The target is dTDP-4-dehydrorhamnose reductase from Tessaracoccus coleopterorum: MYGQTKAAGEALVTTVPRHYLVRTSWVIGDGPNFVATMAGLAARGVTPTVVDDQYGRLTFTDELAAGIVHLLAGRPAYGTYHLTGAGPVQSWADIAADVYELCGRPRADVTPVSTATYAAGKQTAPRPQHSALSLDKIAATGFTPRPVAESLRAYLAELTRAD

The starting design is a 77-residue minibinder: QESSFAIEPDRRKAVSVRSDDGRFALRFRKENGKLKLDVYQFDGKTATLLASRDVPLSPDDEDFELEDDEEFERFLQ

This is the structural model for those sequences.
Amino acid sequence: MYGQTKAAGEALVTTVPRHYLVRTSWVIGDGPNFVATMAGLAARGVTPTVVDDQYGRLTFTDELAAGIVHLLAGRPAYGTYHLTGAGPVQSWADIAADVYELCGRPRADVTPVSTATYAAGKQTAPRPQHSALSLDKIAATGFTPRPVAESLRAYLAELTRAD
Amino acid sequence: QESSFAIEPDRRKAVSVRSDDGRFALRFRKENGKLKLDVYQFDGKTATLLASRDVPLSPDDEDFELEDDEEFERFLQ
């Protein structure tokens, strides 16, 4: 039940009726992460291959905290809420291309590739990766997640100044 | 890639909350008379503060009782 570990954990928690279960994904904060890795590659002029069939939205940790504070302050209905950055659903290749462009490199330096091709002949049966979490419920409570594009620009501006 | 937090706002004590996958934690603490929410990430045994945000609730509000430093240090271990 490896691919269901989170769902199993969430099922156990949801037997408690008076709680907020906050689900998130693709968390970016201080420390090693995909965005920082791509920025480093861009600075060195590397032209990577990046998978283009896994989709989601980045969640910067400042936004994660902001959404949780919103729930605790406003006390909307109990239950499960999804909390990620807002905006279009993107593949990792899309995100890498955005990072490259923001770092002054052409988007074309990033070569998109399927998961199967990236695995280089391994017989994995990848399914479409649908990690995008709907933000409709938390938006209905009055919380507007910041667009990923805005958070990404701010993050990279700080990261490149610290070079 | 997904993480979740179970937050119980009716509890008298605002204890640290670990994500279901163990990668992250939330801590409520008092700083200069203000309530703060911290987000931590764990790298094996090391916790790194990733973000901190003011909570617009009084730390003396009956909805929240804070962990002391010893309780939080035990939570980190």

The site is a target strand and its adjoining loop, from Y20 to V27, beside a largely nonpolar helix face running from T61 to A73. The binder's first strand pairs with the target strand through backbone hydrogen bonds, while its other strands cover the helix. Target R23, D62 and R75 offer charges around the rim. All structures and outcomes here are computed, and none has been checked by experiment.

## Positions 2 and 4

What do E2S and S4M do in the binder's first strand?

Predicted binding is about the same, so the starting design remains the current lead. S2 replaces a salt bridge to target R23 with a hydrogen bond, and M4 reaches target L21 as well as R23. Binder Q1 loses its backbone bond to target W26, so gains and losses may cancel.

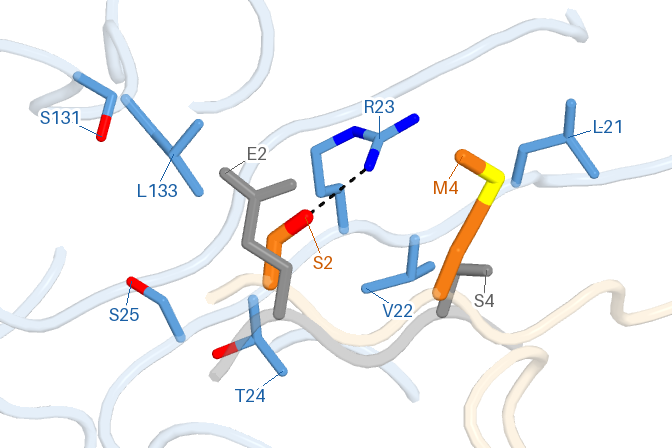
E2S and S4M near target L21 and R23, with old side chains gray, new ones orange and target residues blue. Throughout, dashed lines are the polar contacts of just the one model drawn; only those that persist from model to model count as bonds in the text.

## Changes across the sheet

How does a variant with F5M, E8Q, L37V and V55M fare?

It is predicted to bind far worse. The binder shifts, and the smaller V37 in its third strand keeps target V69 but loses A65 and I68. Binder I7 also leaves target I68. Poorer coverage of the helix is plausible, though no mutation can be singled out.

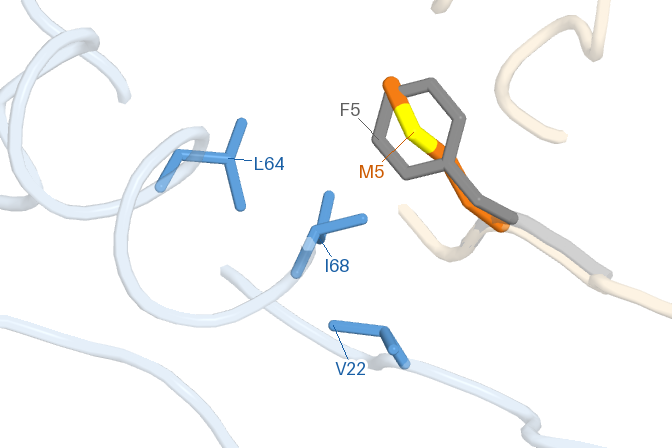
F5M beside target V22, L64 and I68.

## Isoleucine at 5

What happens with F5I alone?

The prediction is worse binding. The backbone bond to target V22 survives, which points to the side chain: a branched isoleucine may fill the space between the target's strand and helix less well than an aromatic ring.

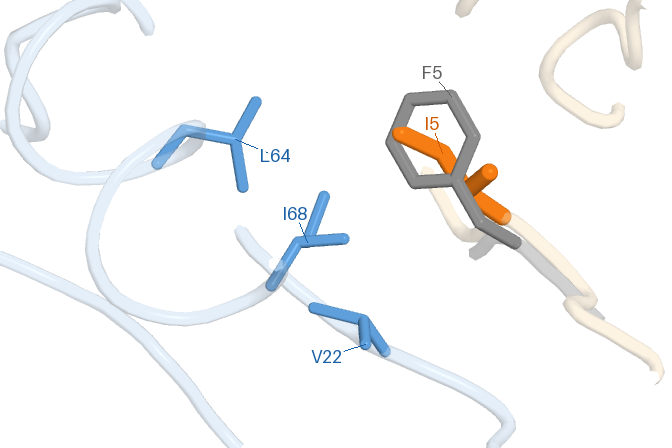
F5I with target V22, L64 and I68.

## Positions 55 and 60

What comes of pairing V55K with D60E?

This variant is predicted to bind better and becomes the current lead. In the fourth strand, V55 meets only target V69, whereas K55 also lies against L72 and A73, probably using its long hydrocarbon stem. In the binder's helix, E60 gains a backbone hydrogen bond to target R75, and D61 gains a salt bridge to it.

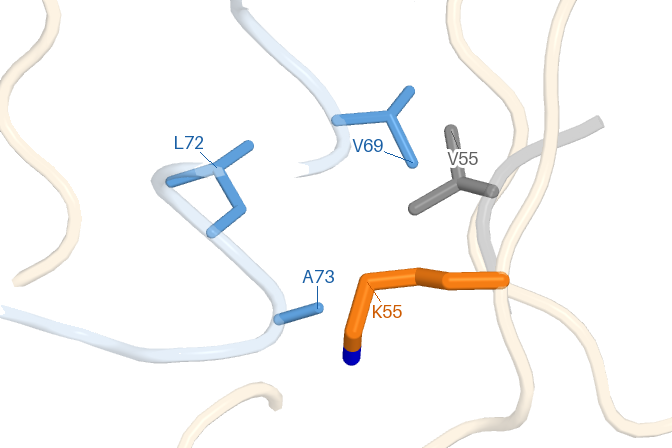
V55K beside target V69, L72 and A73.

## First strand and helix

How does the current lead respond to E2L, F5L, I7R and E60S?

It is predicted to bind far worse, and no reliable arrangement of the complex emerges. I7R puts a charge where the binder meets nonpolar target I68, a possible cause that cannot be separated from the other mutations.

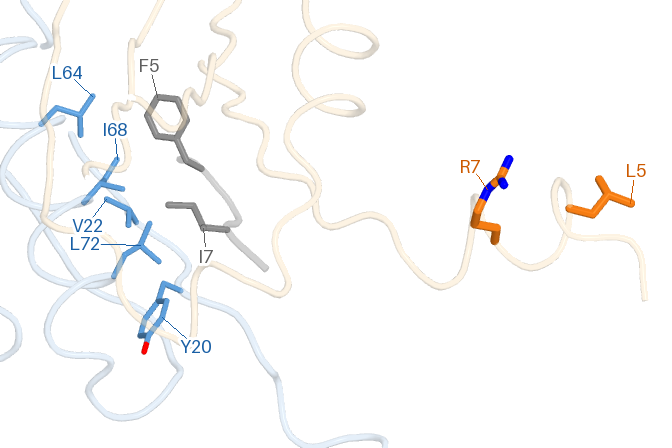
I7R and F5L, laid onto the earlier design's pose, near target V22, L64 and I68.

## Positions 8, 26, 53 and 55

What follows from E8Q, L26I, R53E and K55Q?

Far worse binding is predicted. E53 loses the salt bridge to target D62 and brings a like charge toward it. Q55 gives up target L72 and A73, and I26 in the second strand only grazes target I68. Each loss may loosen the hold on the helix.

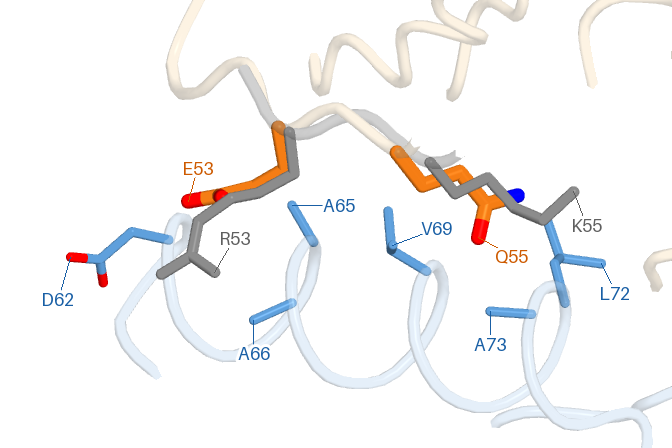
R53E and K55Q along target D62, V69, L72 and A73.

## Positions 5, 7, 26 and 53

Where do F5D, I7L, L26F and R53E take the design?

The variant is predicted to bind far worse and cannot be placed with confidence. Burying aspartate where F5 meets target L64 would probably be costly, and the charge reversal near target D62 may add to that.

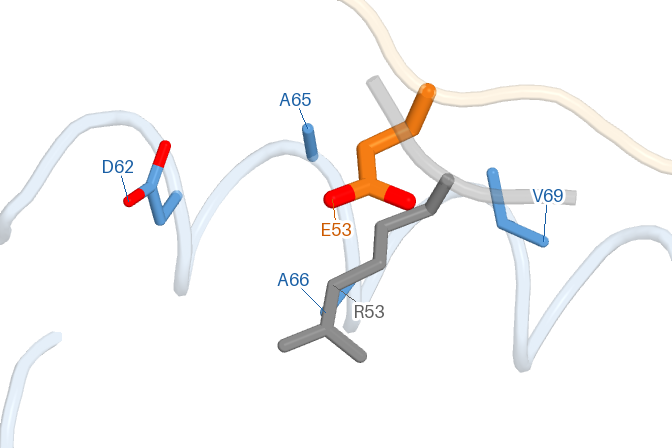
R53E near target D62, A65 and A66.

## Leucine at 5

How does F5L do by itself?

It is predicted to bind worse. L5 keeps the backbone bond to target V22 and the contact with target L64, while binder E60 loses its bond to target R75. The local contacts do not explain the drop, but together with F5I it suggests that the ring's size or shape matters.

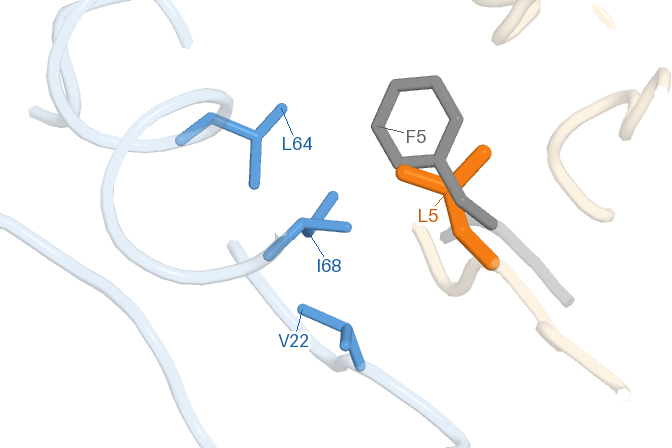
F5L beside target V22, L64 and I68.

## Positions 7, 28, 35 and 61

What is the effect of I7F, F28L, L35T and D61N?

Predicted binding is far worse. F7 touches more of the target, including V22 and L72, but the binder shifts. L28 only brushes target L72, T35 makes no lasting contact, and N61 loses the salt bridge to target R75. Extra contact at one position may come at the expense of the overall fit.

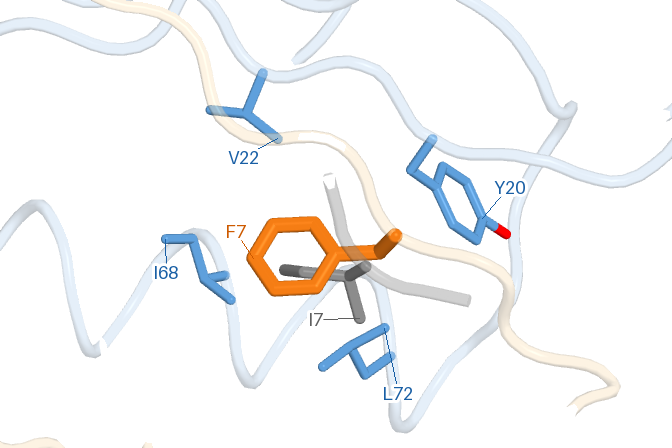
I7F among target Y20, V22, I68 and L72.

## Methionine at 24

Does F24M, in the second strand, make a difference?

Predicted binding is essentially unchanged, and the current lead keeps F24. Both side chains rest against target V27, which seems to accept either a ring or a flexible nonpolar chain.

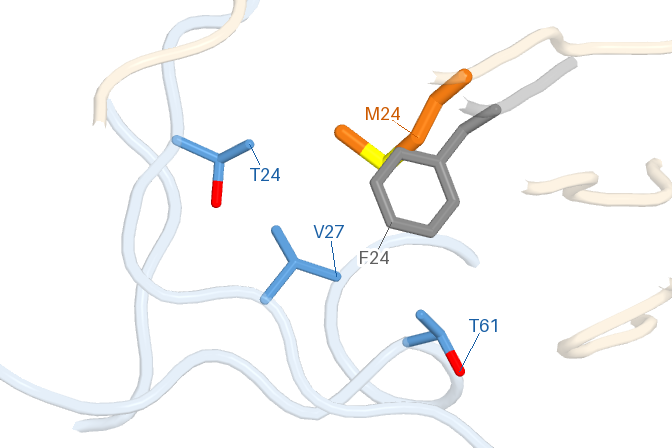
F24M near target T24, V27 and T61.

## Positions 28, 37, 50 and 53

What do F28L, L37I, L50V and R53E do together?

The result is predicted to bind far worse. Much of the nonpolar contact persists, although I37 trades target A65 for L72. The salt bridge to target D62 disappears, and binder D20 approaches both target K6 and the like-charged E10. Repulsion or altered packing could be responsible.

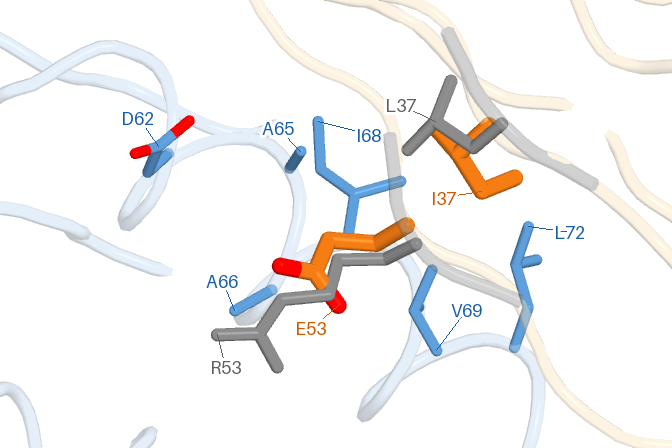
R53E and L37I facing target D62, A65, I68 and L72.

## Positions 2, 4, 23 and 37

How does the binder take E2N, S4F, R23M and L37F?

It is predicted to bind far worse, with no dependable placement on the target. The binder's own R23 has no lasting contact to lose. L37, however, sits against target A65, I68 and V69, where a bulky ring might not fit, and N2 cannot form E2's salt bridge.

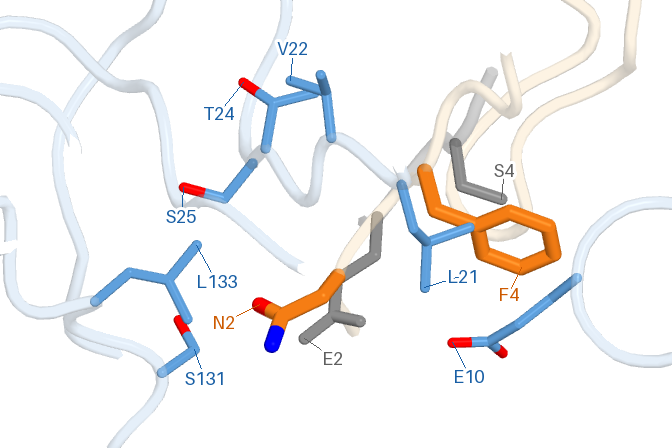
S4F and E2N near target L21, T24 and S25.

## Positions 1, 2, 8 and 53

What about Q1H, E2D, E8H and R53F?

Binding is predicted to be far worse, and the complex is too uncertain to read new contacts. The mutations alter the salt-bridge partners of target R23 and D62, which may contribute.

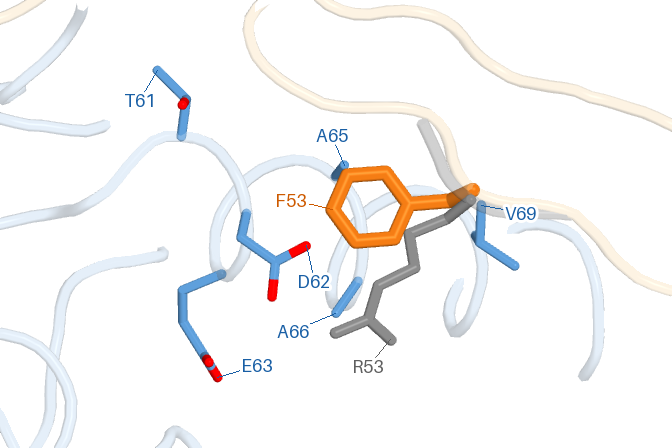
R53F, laid onto the earlier design's pose, near target D62, A65 and A66.

## Asparagine at 63

What does D63N do in the binder's helix?

This variant is predicted to bind better and becomes the current lead. Binder D63 pairs with target R75 in the starting design but has no stable contact by this stage, and neither does N63. Binder D10 gains a hydrogen bond to target Y78, so the benefit may be indirect.

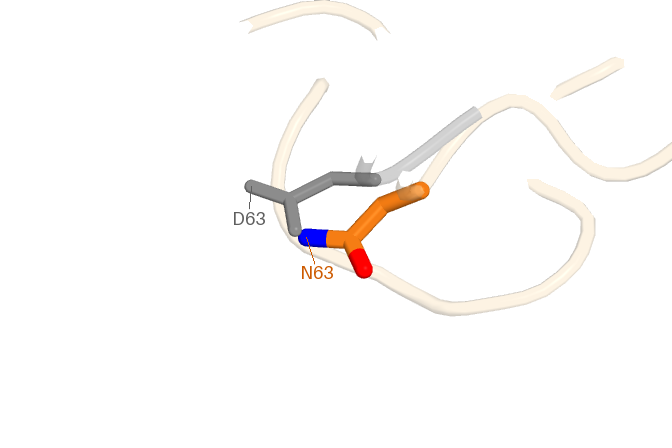
D63N, with no target residue close enough to be drawn.

## Positions 5, 6, 37 and 51

How do F5S, A6L, L37P and A51N play out?

The prediction is far worse binding, without a trustworthy pose. Serine removes the ring that meets target L64, and proline lacks the backbone NH used in strand pairing. Either could undermine the center of the interface.

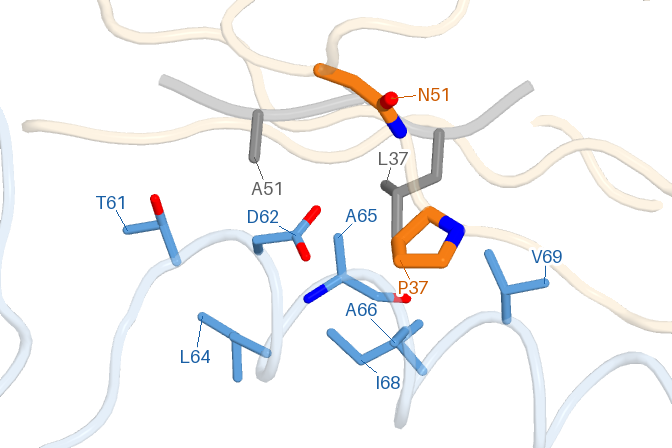
L37P and A51N, laid onto the earlier design's pose, by target T61, A65 and I68.

## Valine at 55

What happens when K55V restores the starting residue?

The variant is predicted to bind worse. Valine only skims target V69 and no longer reaches L72 or A73, while binder E60 loses its bond to target R75. This single mutation supports a contribution from K55 itself, probably through its reach.

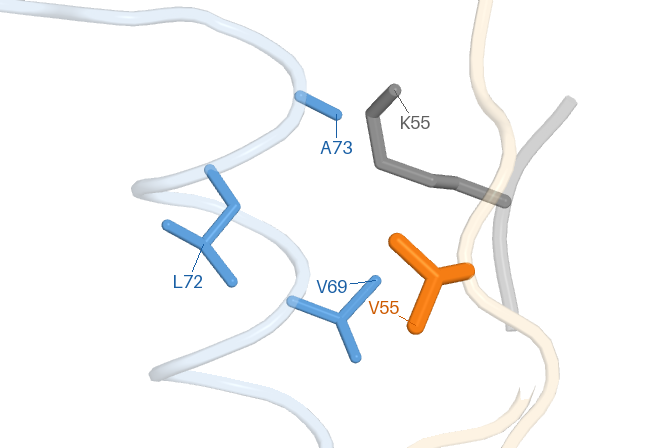
K55V beside target V69, L72 and A73.

## Positions 2, 10, 12 and 55

How does the combination of E2S, D10G, R12S and K55R compare?

It is predicted to bind worse. R55 still meets target V69 and A73 and hydrogen-bonds to the backbone of target L72, while binder positions 2 and 12 make little contact either way. G10 loses the loop's salt bridge to target R18 and hydrogen bond to target Y78, a plausible but unproven cause.

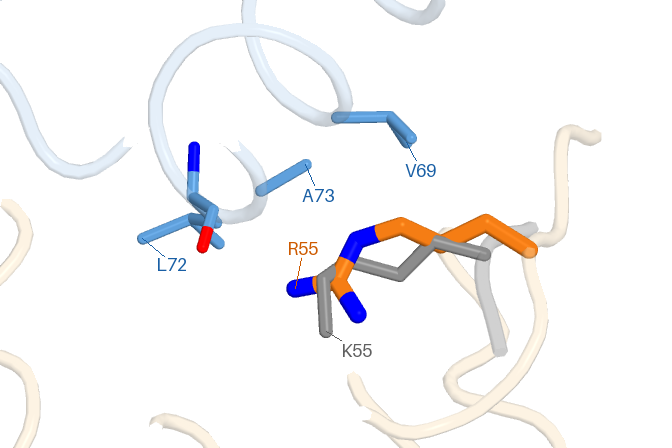
K55R with target V69, L72 and A73.

## Positions 6, 41, 50 and 53

What results from A6E, Q41R, L50Q and R53A?

Better binding is predicted, and all four mutations are kept. E6 hydrogen-bonds to target H19, which A6 does not reach. R41 bonds to the target backbone at P32 as well as D30, and Q50 adds a bond to the backbone of target D30 that leucine's side chain cannot make. A53 gives up the salt bridge to target D62 but sits against A65 and V69. The bridge is therefore dispensable in this combination, perhaps offset by the new hydrogen bonds.

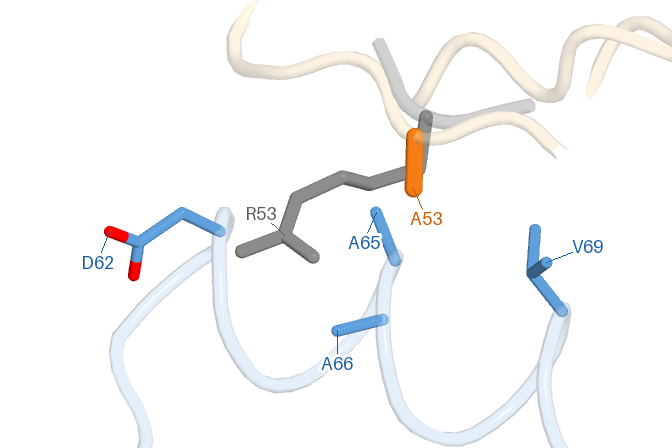
R53A near target D62, A65, A66 and V69.

## The resulting design

The best design carries A6E, Q41R, L50Q, R53A, V55K, D60E and D63N. It has a confidently modelled interface and is predicted to bind far better than the start.

Its sequence is: QESSFEIEPDRRKAVSVRSDDGRFALRFRKENGKLKLDVYRFDGKTATLQASADKPLSPEDENFELEDDEEFERFLQ

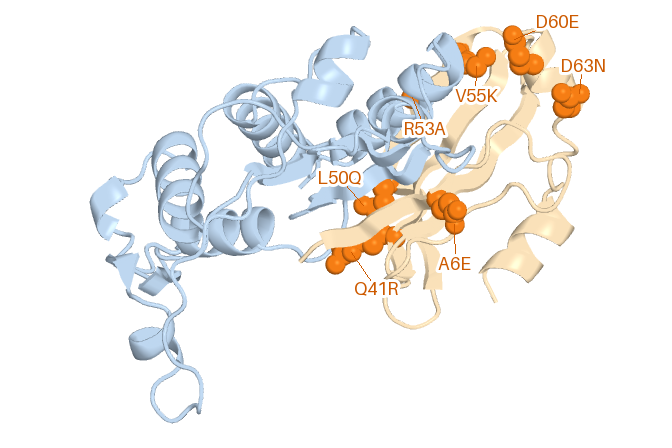
The whole final complex, with the target pale blue, the binder pale orange and side chains that differ from the start as orange spheres.

## What this target wants

The predictions favor a binder whose backbone at positions 1, 3, 5 and 7 pairs with target W26, T24, V22 and Y20. Phenylalanine suits position 5 better than leucine or isoleucine. Nonpolar I7, L26, F28 and L37 cover the target helix, and position 24 accepts phenylalanine or methionine. At 55, lysine's long side chain is favored over valine for reaching target L72 and A73.

Around the rim, the favored design uses acidic side chains at 2, 6, 10 and 61 to meet target R23, H19, R18 and R75. It also has hydrogen-bond donors at 41 and 50 for the target loop from D30 to P32. Evidence for these comes from grouped mutations, whereas the preference for asparagine over aspartate at binder position 63 is seen alone.

The predictions argue against charges at binder positions 5 and 7, glutamate at 53, and proline or a change of size or shape at 37. These appear only alongside other mutations, so they are cautions rather than isolated effects.